# Side-chain swaps in a minibinder against a bacterial nucleotidyltransferase

This site on a bacterial nucleotidyltransferase poses a mixed chemical problem. An exposed strand edge offers backbone hydrogen bonds, with a hydrophobic patch on one side and a cluster of charged residues on the other. A binder must cover the nonpolar surface without leaving buried polar groups unpaired.

Target sequence: MKNTILISKDFREFAELLEKNGVKYLIIGGFAVNFHGYPRYTKDIDIWIMIGEANIHKLLSALNGFGFGSLGLKAEDFFNTENIVQLGYEPNRIDLLVSVDGLNFDEAYAKKNVYEIDGVKLNFLSIDDLITAKDTSARPQDLADSDFLKKLKEKSKKK

Starting minibinder, 63 residues: MYRRVDHDPVYRELMRRYLAIEAEGRYTVEVVLIQFTRTGRLLRLIVLQTDRRGRSELHIHDN

Modelled complex:
């Protein structure tokens, strides 16, 4: 079930570039909700980038390979935790953020779910951390996501 | 995790302008990058505007 997610060609190419350049990242938000088994609609792909000078420079190298090198993106664009950078390709835009309320990146990264499709590795936020992030954000859709994920966890424990 | 920027009044006005330019038929307009706050406030919009001869110009809007 979690392994039936569809990946656009553009996102697969970007993920390959993230891996090639050694960028530490986690897929979060609605796409991670889909991965863990809740197939509700989601449009954008949210990627949590580890904040840090070395990692951000690797991200800039990946962005250059993806065709965003001429736009004047700089490391400082990614050091403000309030900032989100959205890349403008259809059909799914990619949102890059450097902070998730309620989580620490290093701890979340140690618990990540690594999924491989068509030779591409994808790093997903764990179900436990996804529940924590959704409960911290506490918007109506986030709480609905959290409730569904908690039920999925309970169902798997009783089997 | 964050609010969508598409409700931001500065973003809406900029997009209205570019959609009108595209509707004139002399240019194509492509949103390449949007930078915004977690509360959905626009910080930067980058639009690629391409004329019928294939010449492109980046338009950068800082808020």
């Amino acid at each position: 079930m979690k392994n039936t997610i569809l990946i656009s060609k553009d996102f697969r190419e970007f993920a390959e570039l993230l891996e090639k350049n050694g960028v530490k990242y986690l897929i979060i938000g609605g796409f991670a909700v889909n991965f863990h088994g809740y197939p509700r609609y989601t449009k954008d792909i949210d990627i949590w980038i580890m904040i840090g000078e070395a990692n951000i420079h690797k991200l800039l190298s990946a962005l250059n390979g993806f065709g965003f090198g001429s736009l004047g993106l700089k490391a400082e664009d990614f050091f403000n935790t309030e900032n989100i950078v959205q890349l403008g390709y259809e059909p799914n835009r990619i949102d890059l953020l450097v902070s998730v309320d309620g989580l620490n990146f290093d701890e979340a990264y140690a618990k990540k779910n690594v999924y491989e499709i068509d030779g591409v590795k994808l790093n997903f936020l764990s179900i436990d951390d996804l529940i924590t992030a959704k409960d911290t954000s506490a918007r109506p859709q986030d709480l609905a996501d959290s409730d569904f994920l908690k039920k999925l966890k309970e169902k798997s424990k009783k089997k | 995790m964050y609010r969508r920027v598409d409700h931001d009044p500065v973003y809406r006005e900029l997009m209205r302008r570019y959609l009108a330019i595209e509707a004139e038929g002399r240019y194509t307009v492509e949103v390449v990058l949007i930078q915004f706050t977690r509360t959905g406030r626009l910080l930067r919009l980058i639009v690629l505007q391409t004329d019928r001869r294939g010449r492109s110009e980046l338009h950068i809007h800082d808020n």

All structures are predicted, and every outcome comes from comparing computed interfaces, not from measurement.

At the start, the binder's first strand pairs with the target backbone at I84, Q86 and G88, while its N-terminal loop reaches target D46 and D95. Each new design is built on the best so far, called the working design.

## R3I/R38I

Binder loop residue R3 lies near the like charge of target R139. Binder R38 contacts target E82, I84 and S99 and forms a salt bridge with D101. Versus the working design, R3I/R38I is predicted to bind about equally well, and it is not kept.

Binder I38 retains the contacts with target E82 and I84 only. Relief of repulsion at position 3 may offset the lost salt bridge, or neither may matter much.

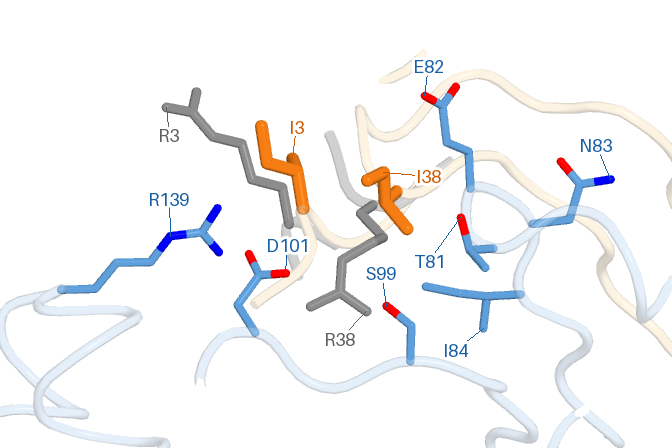
R38I and R3I, with old side chains in gray, new ones in orange, and target residues including E82, D101 and R139 in blue. Throughout, dashed lines are the polar contacts of just the one model drawn; the text counts only contacts that most of the models share.

## Y2N/Q35Y

Binder Y2 hydrogen-bonds to target D46 and D95 and rests against I84, while Q35, in the binder's first strand, touches target V85. The predicted advantage goes to the working design by a large margin.

Binder N2 only grazes target R139, although Y35 gains hydrogen bonds to target D77 and N83. Either the lost loop contacts or the added bulk on the strand could contribute, and this pair cannot separate them.

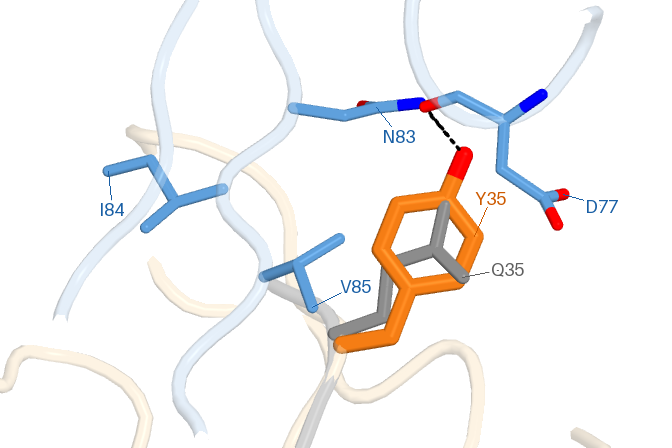
Q35Y beside target D77, N83, I84 and V85.

## Y2F/L33V

These swaps remove the binder Y2 hydroxyl near target D46 and D95 and shorten binder L33, which touches target L73 and V85. Together they are a neutral change for modelled binding and are set aside.

Binder F2 loses the tyrosine's main contacts, V33 meets target F68, and binder R3 finds target Q86. The loop appears able to rearrange, which may cushion the loss.

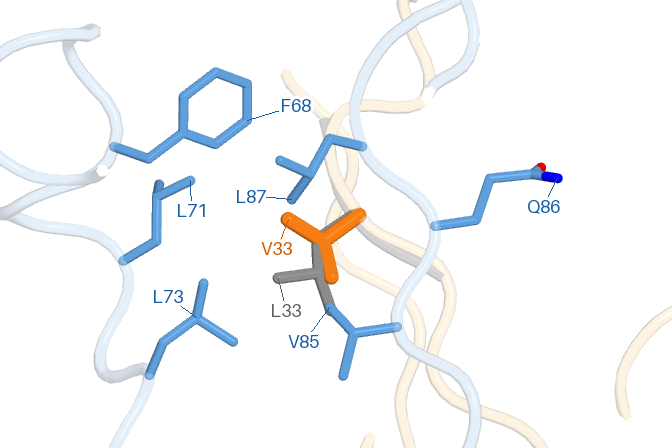
L33V among target F68, L71, L73 and V85.

## I34T/F36Y

Binder strand residues I34 and F36 pair with and lie against target Q86 and I84, respectively. The computed verdict is improved binding, and I34T/F36Y becomes the working design.

Both backbone pairings persist, and binder Y36 adds a hydrogen bond to target D95. Elsewhere, binder D6 gains a salt bridge with target R93. A hydroxyl that reaches a carboxylate while its ring stays packed is a plausible source of the gain, though neither swap is tested alone.

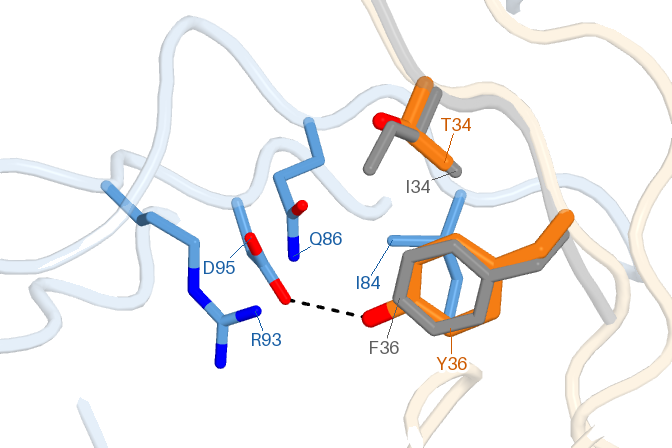
F36Y and I34T with target I84, Q86, R93 and D95.

## R4A/L33V

Binder R4 now forms a salt bridge with target D44, and binder L33 touches target L73. Compared with the working design, R4A/L33V is expected to bind worse, so it is dropped.

Binder A4 makes no stable contact, V33 shifts to target F68, and the bridge from binder D6 to target R93 disappears. Because L33V is tolerated in an earlier pair, losing the positive charge beside an acidic surface is the likelier cause.

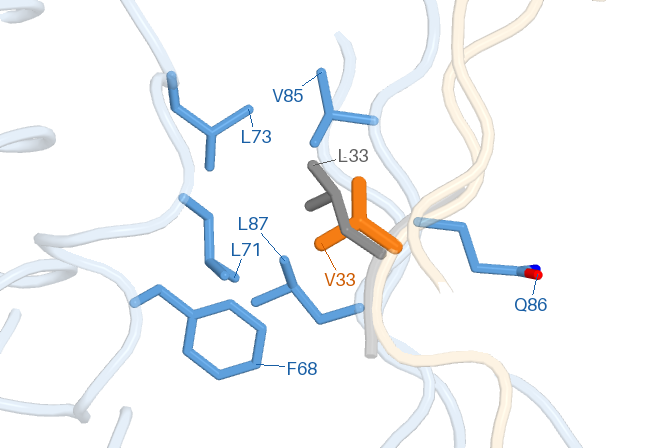
L33V with target F68, L71, L73 and L87.

## V31Y

Binder V31, early in the first strand, touches target Y89. In the modelled comparison, the advantage goes to V31Y, which is carried forward.

The tyrosine lies against target G67 and F68. The binder's helix also engages further, with Y11 bonding to target Q86 and L19 meeting target Y89, while binder V32 leaves target F68 and L71. The gain belongs to this swap, probably through both its longer reach and the adjusted pose.

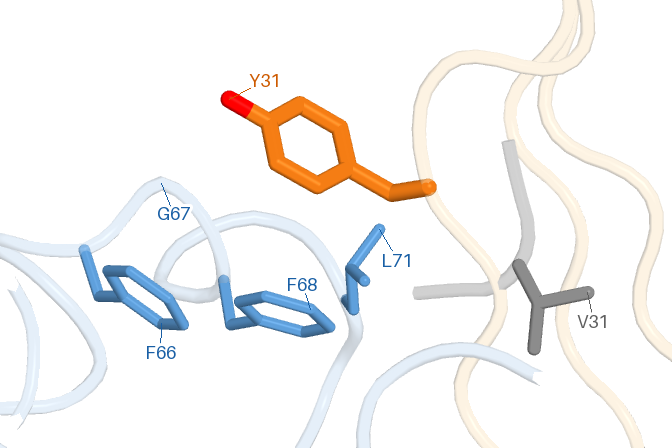
V31Y near target F66, G67, F68 and L71, with the old binder laid onto the new pose.

## Y2N/E22Q

Binder Y2 bonds to target D46 and D95 and nestles against I84 and L97, whereas E22 in the binder's helix only brushes target Y89. Introduced here, Y2N/E22Q is neutral for predicted binding and is not adopted.

Binder N2 gives up those contacts, and Q22 remains peripheral. Binder R3 replaces R4 in the salt bridge to target D44, again suggesting a loop with alternative ways to dock.

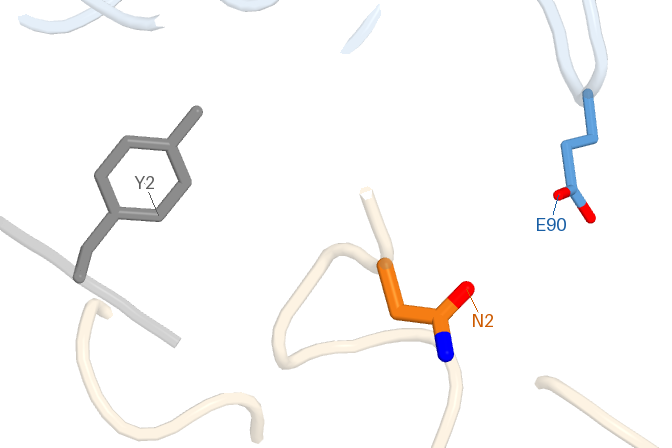
Y2N near target E90, with the old binder superimposed on the new pose.

## Y2F/L58F

Binder Y2 sits at target D46 and D95, and L58, in the binder's third strand, scarcely reaches target S70 and L71. Computed binding holds steady with Y2F/L58F, so the working design stands.

Binder F2 keeps the ring packing without the side-chain hydrogen bonds, and F58 settles against target S70 and L71. The two effects may cancel, or both may be small.

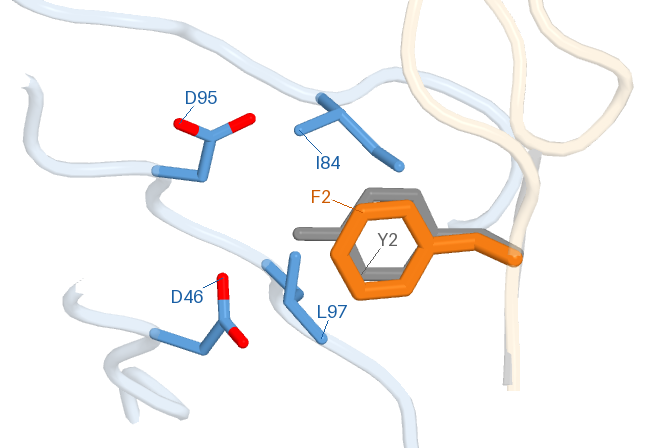
Y2F among target D46, I84, D95 and L97.

## R4W/L33I

Binder R4 now forms salt bridges with target D44, D46 and D95, and binder L33 contacts target F68, L71 and L73. Against the working design, R4W/L33I is predicted to bind worse and is discarded.

Binder I33 keeps the same partners, but W4 turns to target R139, and binder Y2 loses target D46. As with alanine, the missing charge at position 4 is the likely cost, although both of these designs also alter position 33.

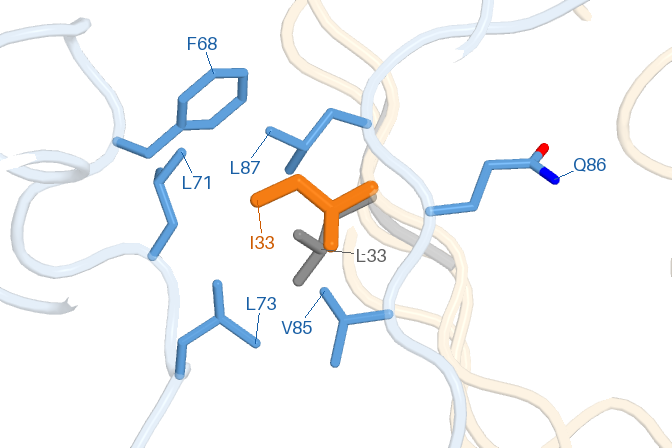
L33I facing target F68, L71 and L73.

## Y31R/Q35I

Binder Y31 rests on target G67 and F68, and binder Q35 now hydrogen-bonds to target D77. The computed advantage lies with Y31R/Q35I, which becomes the working design.

Binder R31 preserves the packing and adds a hydrogen bond to the backbone of target G67, while binder I35 fits against target D77 and N83. Arginine offers a long nonpolar stem ending in hydrogen-bond donors, and isoleucine favors strand geometry, so either swap may contribute.

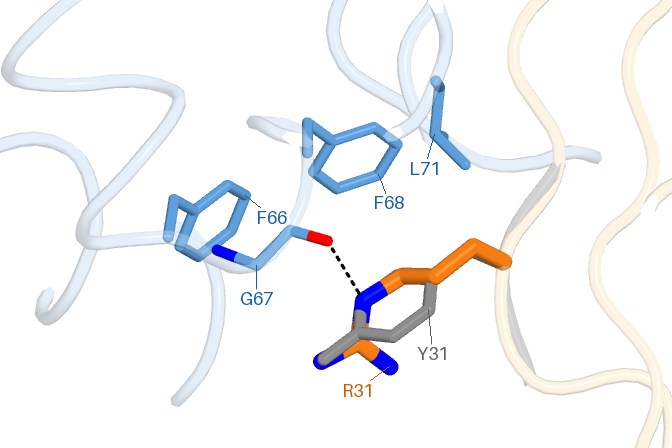
Y31R beside target F66, G67, F68 and L71.

## M15L/R31H

Binder helix residue M15 touches target Y89, and binder R31 holds target G67 and F68. In this binder, M15L/R31H is modelled as a neutral change and is not retained.

Both replacements reproduce the old contacts, including the hydrogen bond to target G67. This suggests that packing and a donor matter more at position 31 than arginine itself.

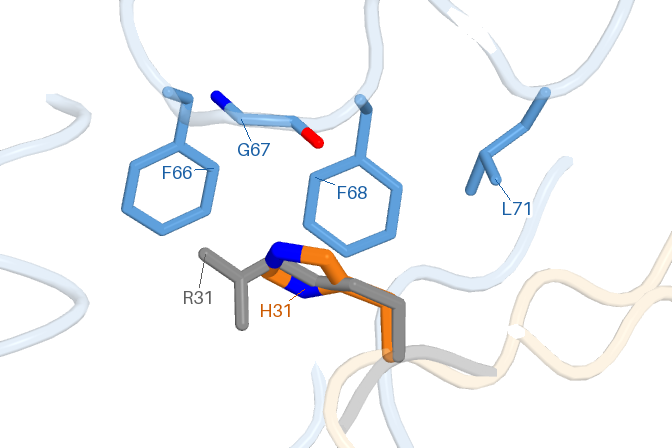
R31H with target F66, G67, F68 and L71.

## R31V/T34I

These swaps restore starting residues at binder R31, which contacts target G67 and F68, and binder T34, which pairs with target Q86. The predicted verdict is worsened binding, and the working design stays.

Binder I34 keeps the backbone pairing, but V31 only skims target G88. Valine's inability to reach target G67 and F68 is the likely reason, consistent with the V31Y result.

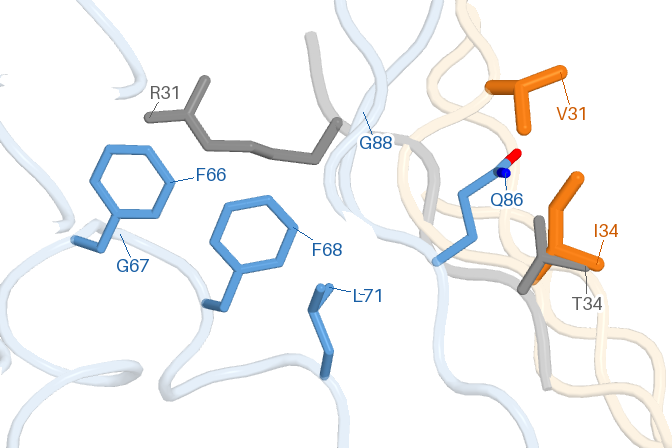
T34I and R31V with target G67, F68, Q86 and G88.

## V32R

Binder strand residue V32 pairs with target G88 and lies against G88 and Y89. Versus the working design, V32R is computed to bind worse and is rejected.

The backbone pairing survives, but binder residues 32, 15 and 19 all lose target Y89, and binder Y11 loses target Q86. A long, charged side chain here probably disrupts the compact packing that seats the helix.

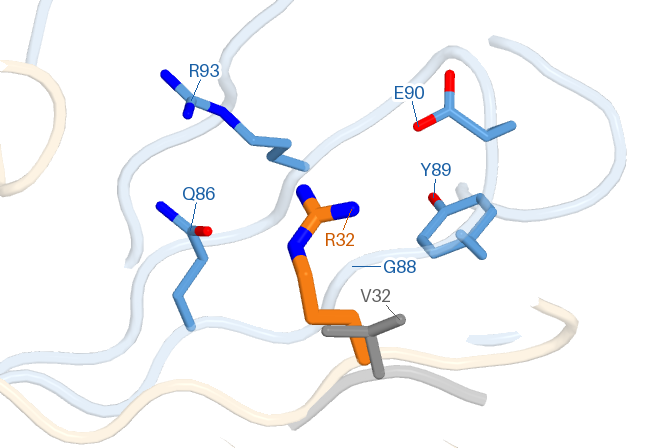
V32R among target Q86, G88, Y89, E90 and R93.

## T34I/L48M

Binder T34 pairs with target Q86, and L48, in the binder's second strand, touches target L71. The predicted comparison is a tie, leaving the working design unchanged.

Binder I34 adds packing against target Q86 as binder Y11 loses its bond there. Binder M48 leaves target L71, which binder L58 now contacts. These exchanges may balance, and the tie points to position 31 as the main cost in R31V/T34I.

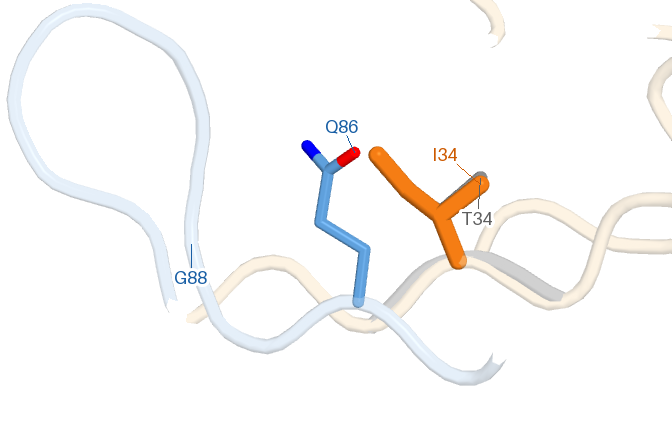
T34I next to target Q86 and G88.

## L43V

Binder L43, also in the second strand, makes only glancing contact with target N83. The swap is neutral for expected binding and is not kept.

Valine is just as marginal, so this position probably contributes little to the interface.

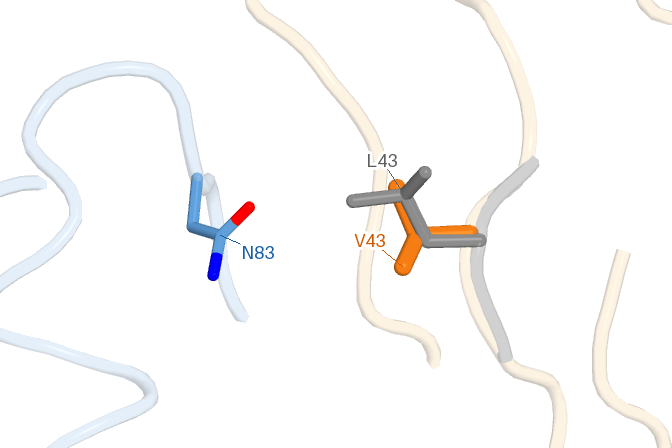
L43V near target N83.

## Y2F

Binder Y2 hydrogen-bonds to target D46 and D95 and, through its backbone, to R139. With Y2F alone, the modelled verdict is steady binding, and tyrosine stays.

Binder F2 loses these bonds but still packs against target D46, I84 and L97. The hydroxyl thus seems to add little net benefit, perhaps because its bonds merely replace those made with water.

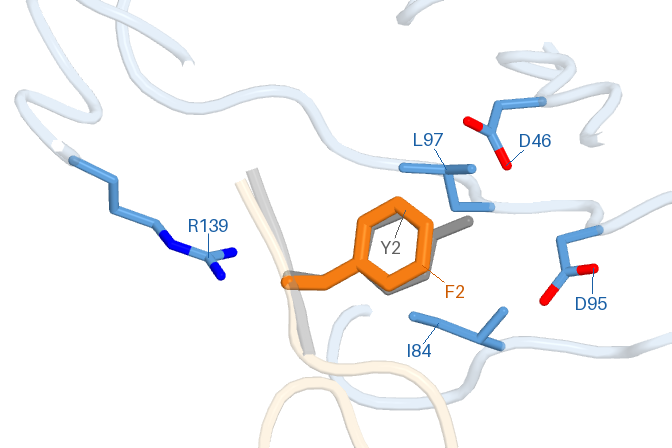
Y2F with target D46, I84, D95, L97 and R139.

## V31R/I34T/Q35I/F36Y

The best design overall carries these four swaps. It is predicted to bind far better than the start, and its interface is modelled with confidence.

Final sequence: MYRRVDHDPVYRELMRRYLAIEAEGRYTVERVLTIYTRTGRLLRLIVLQTDRRGRSELHIHDN

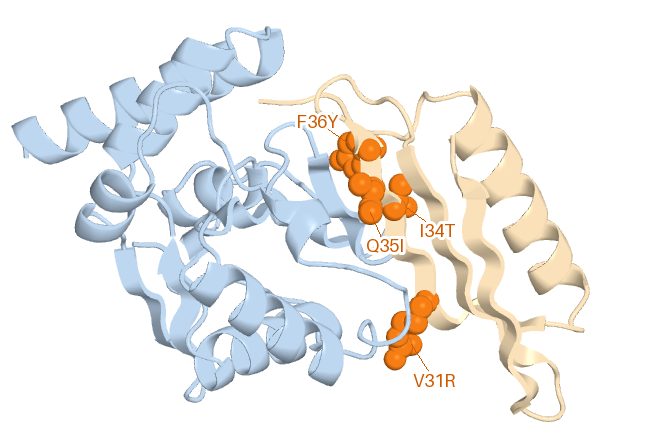
The final complex, with the target in pale blue, the binder in pale orange, and side chains that differ from the start as orange spheres.

## What this target wants from a binder

The predictions favor a binder that pairs with the target's strand edge through the backbone of positions 32, 34, 36 and 38. Binder position 31 does best with a side chain that reaches target G67 and F68, as tyrosine, arginine and histidine do, the last two also donating a hydrogen bond. Compact valine suits position 32, and leucine at 33 covers the hydrophobic patch. Isoleucine at 35 and a tyrosine at 36 that bonds to target D95 are also favored, although each arrives in a paired swap.

In the binder's N-terminal loop, the predictions favor arginine at position 4, facing target D44, D46 and D95. Position 2 accepts phenylalanine, while asparagine there gives mixed results, and positions 34 and 43 appear tolerant of the swaps tried. The changes to avoid are a return to short valine at 31, a long charged residue at 32, the Y2N/Q35Y combination and, probably, loss of the positive charge at 4.